# Shaping a minibinder against Entamoeba invadens profilin

The target, profilin from Entamoeba invadens: MAWEQYVDSFLLGCEKGNGGAIVGYDGLVWSCFSNANFGLTQEEAKTLAKSAAGNIENLKTVDLIVGGKKFEITHVDTEKNCATAKHEDGGLSMYKTKKTLVIGFYANNNTTPEQNAEATYHCAKYMLDLDY

The starting binder, a helical minibinder of 67 residues: QNEFQRRLRRLRRDARRRALAIVRRLNQTDDPAELERLEGELDRVFAEFMKELIPEAAKHAAAAAAQ

Modelled complex:
Amino acid sequence: MAWEQYVDSFLLGCEKGNGGAIVGYDGLVWSCFSNANFGLTQEEAKTLAKSAAGNIENLKTVDLIVGGKKFEITHVDTEKNCATAKHEDGGLSMYKTKKTLVIGFYANNNTTPEQNAEATYHCAKYMLDLDY
Amino acid sequence: QNEFQRRLRRLRRDARRRALAIVRRLNQTDDPAELERLEGELDRVFAEFMKELIPEAAKHAAAAAAQ
């Protein structure tokens, strides 16, 4: 497992250009990393979580804004309850849990989309294993 | 709300401090056994962080819903 990605996204806060958030469908931000250059705001995280709450496919119908940048959905998987999106300088992965949306984002040249998805799932699995 | 956010920031700050210390040690060794041990310690720091985060967030959500 590439610990660097999940630790950077969900604990260190963009040490290598990765970030992340855990946001309840009720709008409660459990964790959200932001920095001066590339970070998810709490309001952006709430918007993403509320959009995904009923069905991950709802993310196709909204503007996906992270750090003020618009991302384009690249894949949605309703069976795994996950989605990915990309923009010029990076991308993100989103996994739904019972009560939260777990979001991991990365900058190009630091993390591959696959590494980001694995890191995001690693965090989401803690929630899923506790029935959250 | 402000007290909950302060608790979350403290949890993250404490876990981040421990993780950074381990990352520095990871960057200072080439020994495969020590690398494996340090990676395990880092995973444990993350697991402990999640074990503290989840109940605190759930408790706050339940309190907000009661209003």

The site on the target combines helical residues (including W3, E4, Y6, L11, Y126 and M127), strand residues (I22, W30, S31) and loops (including L12, E15, L28, F33, K99 and Y132). All structures and binding outcomes here are predictions, with no measured affinities behind them.

Each candidate is built on the incumbent, the best design so far, and compared with it. Replacements are always in the binder.

## Around target W3, L11 and L12

Q: In helix 1, F4 grazes target L28, and A19 grazes target L11 and L12. Can you tell me whether F4V with A19D improves or worsens predicted binding?

A: It worsens it greatly, and no reliable binding arrangement emerges. A carboxylate beside leucines may be costly, though the lost phenyl ring could also matter.

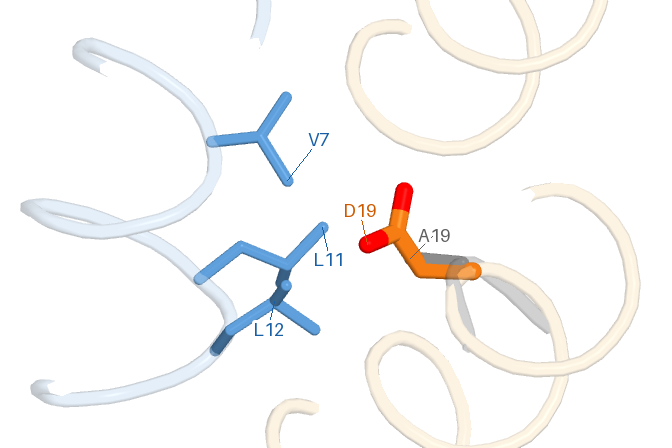
A19D near target V7, L11 and L12, overlaid on the earlier pose, with the old side chain gray, the new one orange and target residues blue. In every panel, a dashed line is a polar contact in that particular model; the text counts only contacts that most of the models share.

Q: A15 in helix 1 rests on target L11, while E39 in helix 2 contacts and hydrogen-bonds to target W3. Is the binder predicted to bind better with A15G and E39I?

A: No, much worse, and the model cannot place it convincingly. Glycine tends to loosen helices and isoleucine cannot make that hydrogen bond, so either could be responsible.

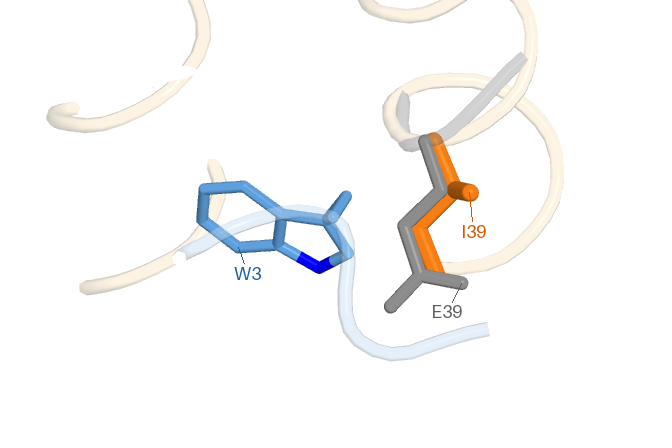
E39I beside target W3, overlaid on the earlier pose.

Q: R16 lies against target L12, hydrogen-bonds to its backbone and forms a salt bridge with target E15. In helix 2, F49 contacts target L11. Do R16M and F49E help or hurt?

A: They hurt predicted binding badly, leaving no trustworthy pose. Methionine lacks arginine's polar tip, and glutamate probably suits L11 poorly. The starting design remains the incumbent.

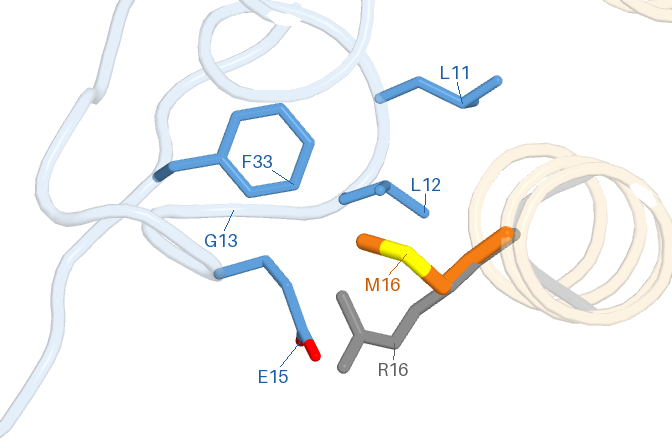
R16M near target L12, E15 and F33, overlaid on the earlier pose.

## The central patch and its edges

Q: In helix 2, F46 sits among target Y6, F10, L11, H122, C123 and Y126, and A58 touches target Y132. Would F46L with A58E leave the binder binding any differently?

A: Yes, more strongly in the prediction, and this candidate becomes the incumbent. L46 keeps Y6, L11, C123 and Y126, E58 still touches Y132, and binder D43 gains a hydrogen bond to Y126. Leucine may let the helix settle better, but neither replacement is tested alone.

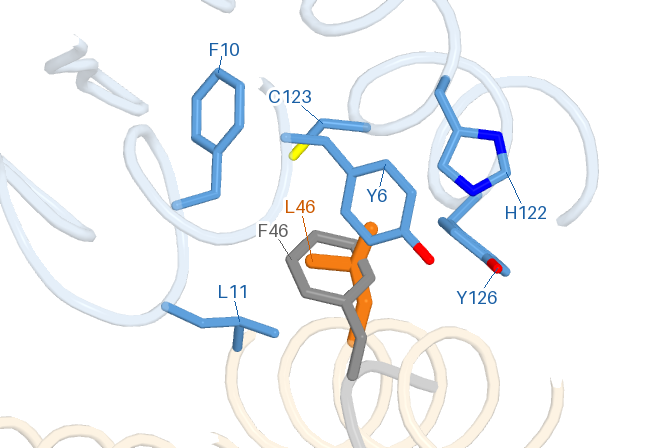
F46L among target Y6, F10, L11, H122, C123 and Y126.

Q: R12 in helix 1 leans on target F33, and R16 engages target L12 and E15. What would you expect R12T with R16F to do to binding, if anything?

A: Probably weaken it. The binder adopts a different pose, with T12 on target Y6 and F16 on target F10. The arginines may help fix its orientation.

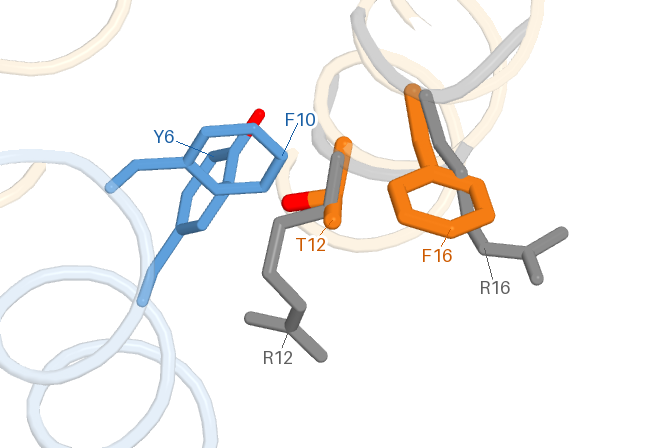
R12T and R16F near target Y6 and F10, with the old binder overlaid on the new pose.

Q: L53 in helix 2 rests against target W30. Does L53R improve or worsen predicted binding?

A: It worsens it sharply. R53 only brushes target I22 and S31, and binder D43 loses a hydrogen bond to target H122. A long, charged side chain seems a poor substitute for leucine here.

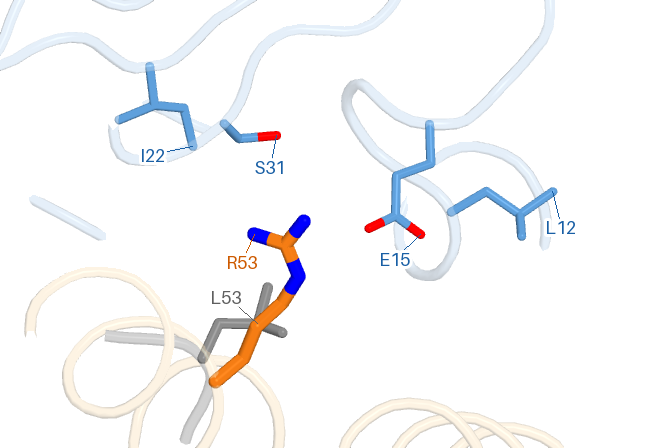
L53R near target I22 and S31, with the old binder overlaid on the new pose.

Q: L46 contacts target Y6, L11, C123 and Y126, while I54, further along helix 2, contacts target W30, L130 and Y132. Is predicted binding better with L46V and I54V?

A: No, worse. V46 loses L11 and C123, V54 loses L130, and binder R16 gives up its salt bridge to target E15. Valine is probably too short at one or both positions.

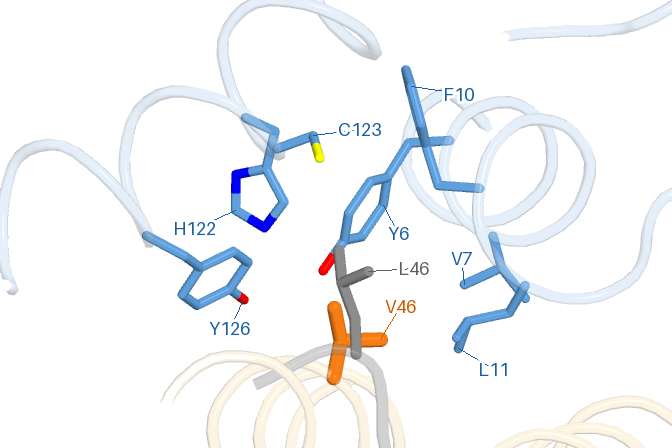
L46V among target Y6, L11, C123 and Y126.

Q: In the incumbent, F4 lies against target L28 and R12 against target F33. Do F4L and R12A help or hurt?

A: They hurt predicted binding. The pose changes, L4 has no lasting contact, and A12 meets target Y6. Both candidates lacking R12 reorient, which suggests a positioning role, although each carries another replacement.

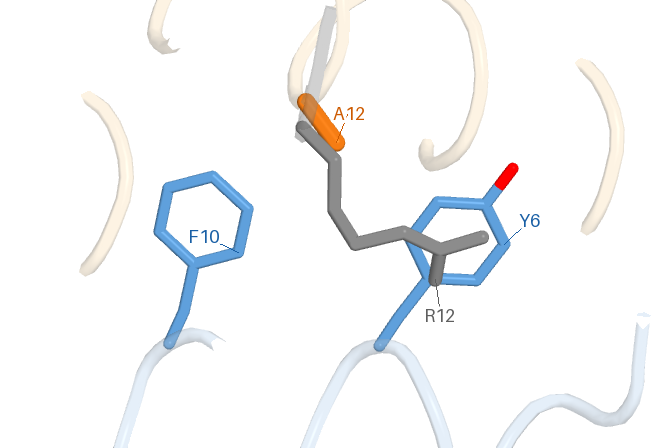
R12A near target Y6 and F10, with the old binder overlaid on the new pose.

## The far end of helix 2

Q: H60 contacts target L28. Would H60R make any difference to predicted binding?

A: Yes, it weakens it. R60 finds no stable partner and the pose shifts. Binder E58 gains a salt bridge to target K99, but R16 loses its own to target E15. The compact ring may suit L28 better than a flexible charged chain.

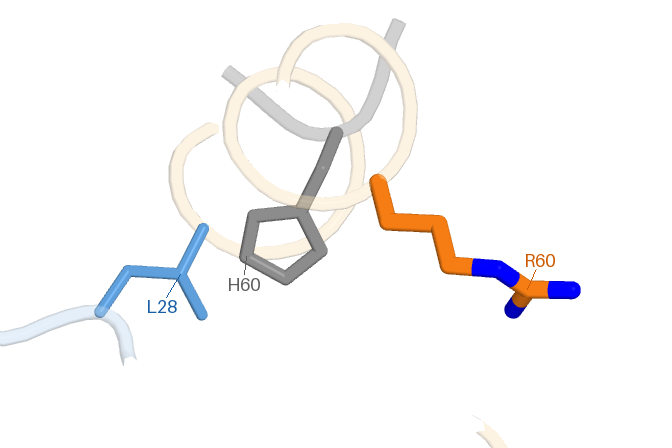
H60R beside target L28.

Q: I54 sits against target W30, L130 and Y132. What would you expect of I54L?

A: Probably stronger binding, and this candidate takes over as incumbent. L54 keeps W30 and Y132 and trades L130 for target M127. Binder E58 now reaches W30 and pairs with target K99, while F4 and H60 leave target L28 and L53 leaves W30. Leucine is the same size as isoleucine, so its different branching or greater helix preference likely explains the gain.

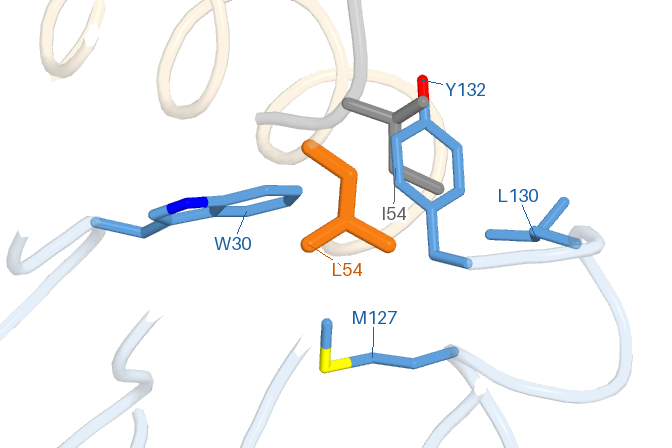
I54L among target W30, M127, L130 and Y132.

## Target E4, Y126 and the W30 flank

Q: N27 in helix 1 hydrogen-bonds to target E4, and A47 in helix 2 touches target Y126. Can you tell me whether N27K with A47K improves or worsens predicted binding?

A: It worsens it. K27 forms a salt bridge with E4 and K47 still touches Y126, but binder L46 loses target W3 and Y126. Lysine at 47 may crowd that patch, though its effect is not isolated.

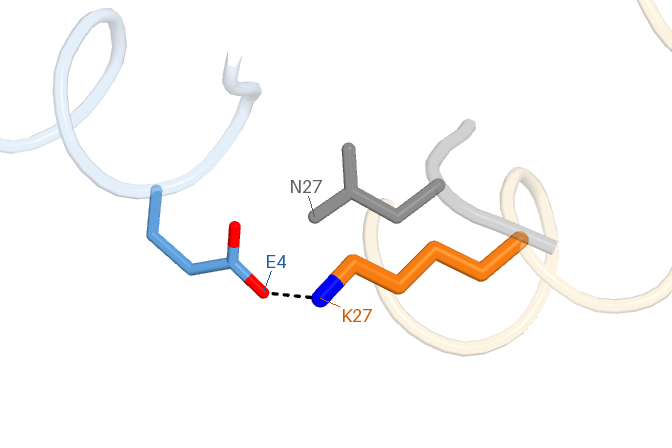
N27K beside target E4.

Q: In helix 2, D43 contacts and hydrogen-bonds to target Y126, and A65 touches target L28. Is the binder predicted to bind better with D43E and A65S?

A: No, far worse. S65 keeps L28, but E43 only skims Y126, and binder A15 loses target L11. The missing hydrogen bond is the likelier cause.

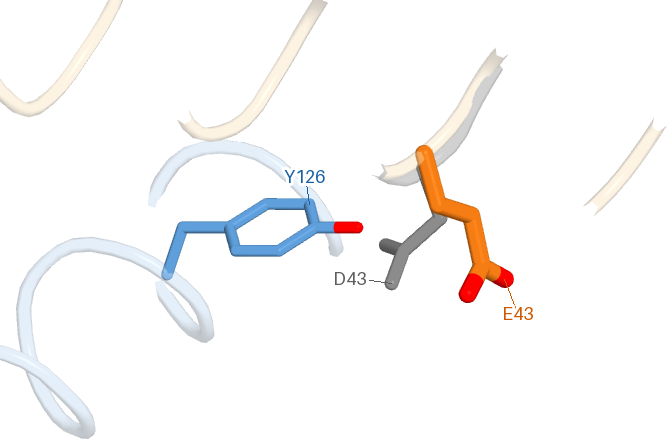
D43E beside target Y126.

Q: A62, late in helix 2, has no regular contact with the target. Does A62K help or hurt?

A: It hurts predicted binding. K62 just grazes target L28, while distant contacts rearrange: binder A15, R16 and L46 lose target L11, L12 and W3, respectively. The local contacts do not explain why.

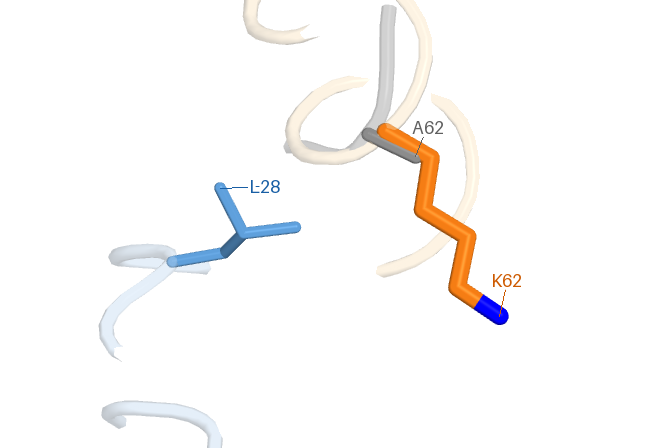
A62K near target L28.

Q: A57 in helix 2 touches target W30. Would A57M leave predicted binding any different?

A: No, essentially the same, so the incumbent stays. M57 also touches W30, and its flexible chain seems to fit without adding anything useful.

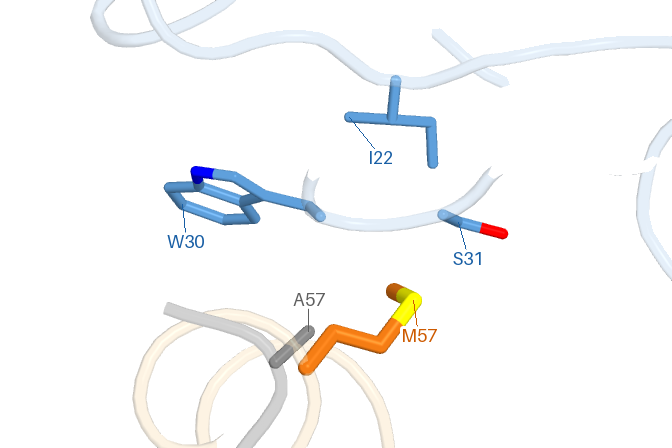
A57M near target I22, W30 and S31.

Q: N27 hydrogen-bonds to target E4, while E56 in helix 2 makes no lasting target contact. What would you expect N27K with E56L to do?

A: Probably strengthen binding, making this the incumbent. K27 lies against E4 and forms a salt bridge, while L56 stays clear of the target. The charge pair may help, but it also appears in the weaker candidate with A47K, and E56L could act through helix stability or overall charge.

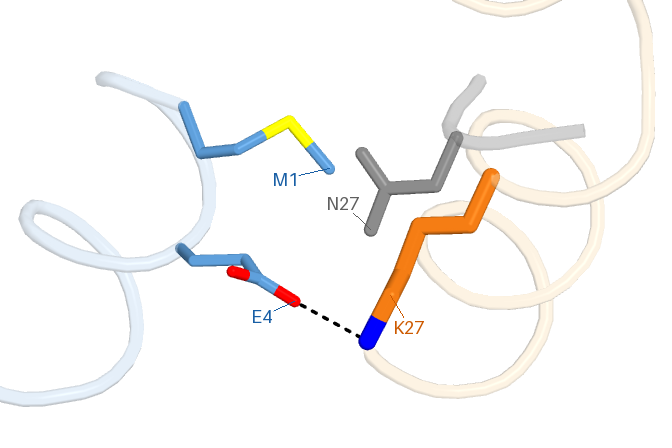
N27K beside target M1 and E4.

Q: A57 still rests on target W30. Does A57W improve or worsen predicted binding?

A: It worsens it. W57 spreads over target I22, W30, S31 and F33, yet binder L20 loses target L12. Since methionine is tolerated, the rigid bulk of tryptophan may disturb the fit despite its broader contact.

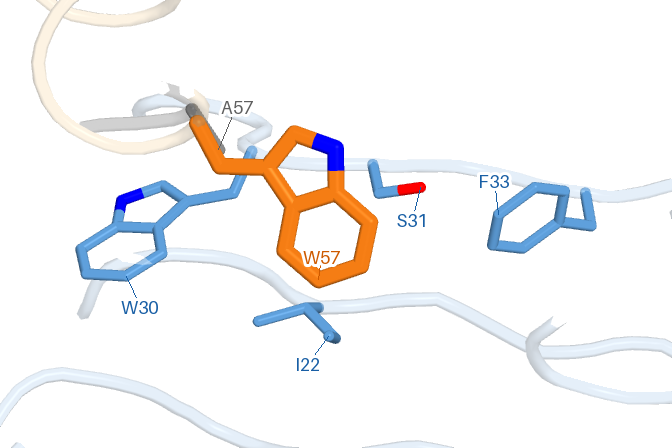
A57W among target I22, W30, S31 and F33.

Q: D43 still contacts and hydrogen-bonds to target Y126. Is predicted binding better with D43E alone?

A: No, much worse. E43 holds no target residue, binder R16 and L20 lose target L12, and L46 loses target W3. The charge is unchanged, so the extra methylene probably misplaces the carboxylate.

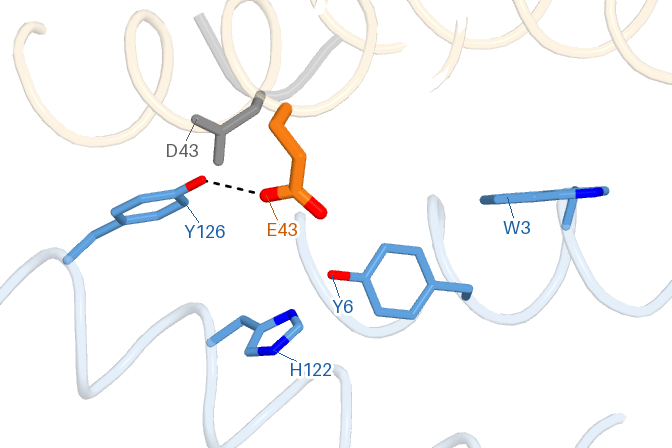
D43E near target W3, Y6, H122 and Y126.

## What this target wants

The best design carries N27K, F46L, I54L, E56L and A58E. It is predicted to bind far better than the start, with a confidently modelled interface.

Its sequence: QNEFQRRLRRLRRDARRRALAIVRRLKQTDDPAELERLEGELDRVLAEFMKELLPLAEKHAAAAAAQ

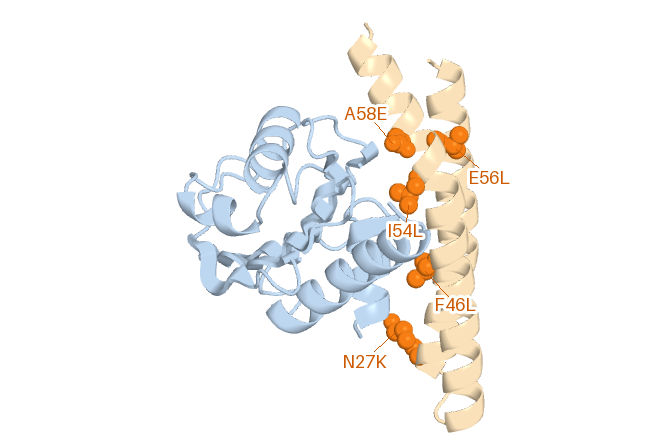
The final complex, with the target pale blue, the binder pale orange and side chains that differ from the start as orange spheres.

The predictions favor a hydrophobic face on binder helix 2. L46 meets target W3, Y6 and Y126, and L54 meets target W30, M127 and Y132, with support from binder L42, F49 and M50. The evidence for leucine is clearest at 54. Alanine suffices at 57, and methionine is tolerated there.

They also favor well-placed polar groups, above all the short aspartate at binder position 43 for target Y126. With less certain individual credit, the best design uses R12 at target S31 and F33, R16 at target L12 and E15, K27 at target E4, and E58 at target K99.

The predictions argue against glutamate at 43, arginine at 53 or 60, tryptophan at 57 and lysine at 62. Paired replacements also counsel caution with valines at 46 and 54, acids facing target L11, and removal of binder R12 or R16.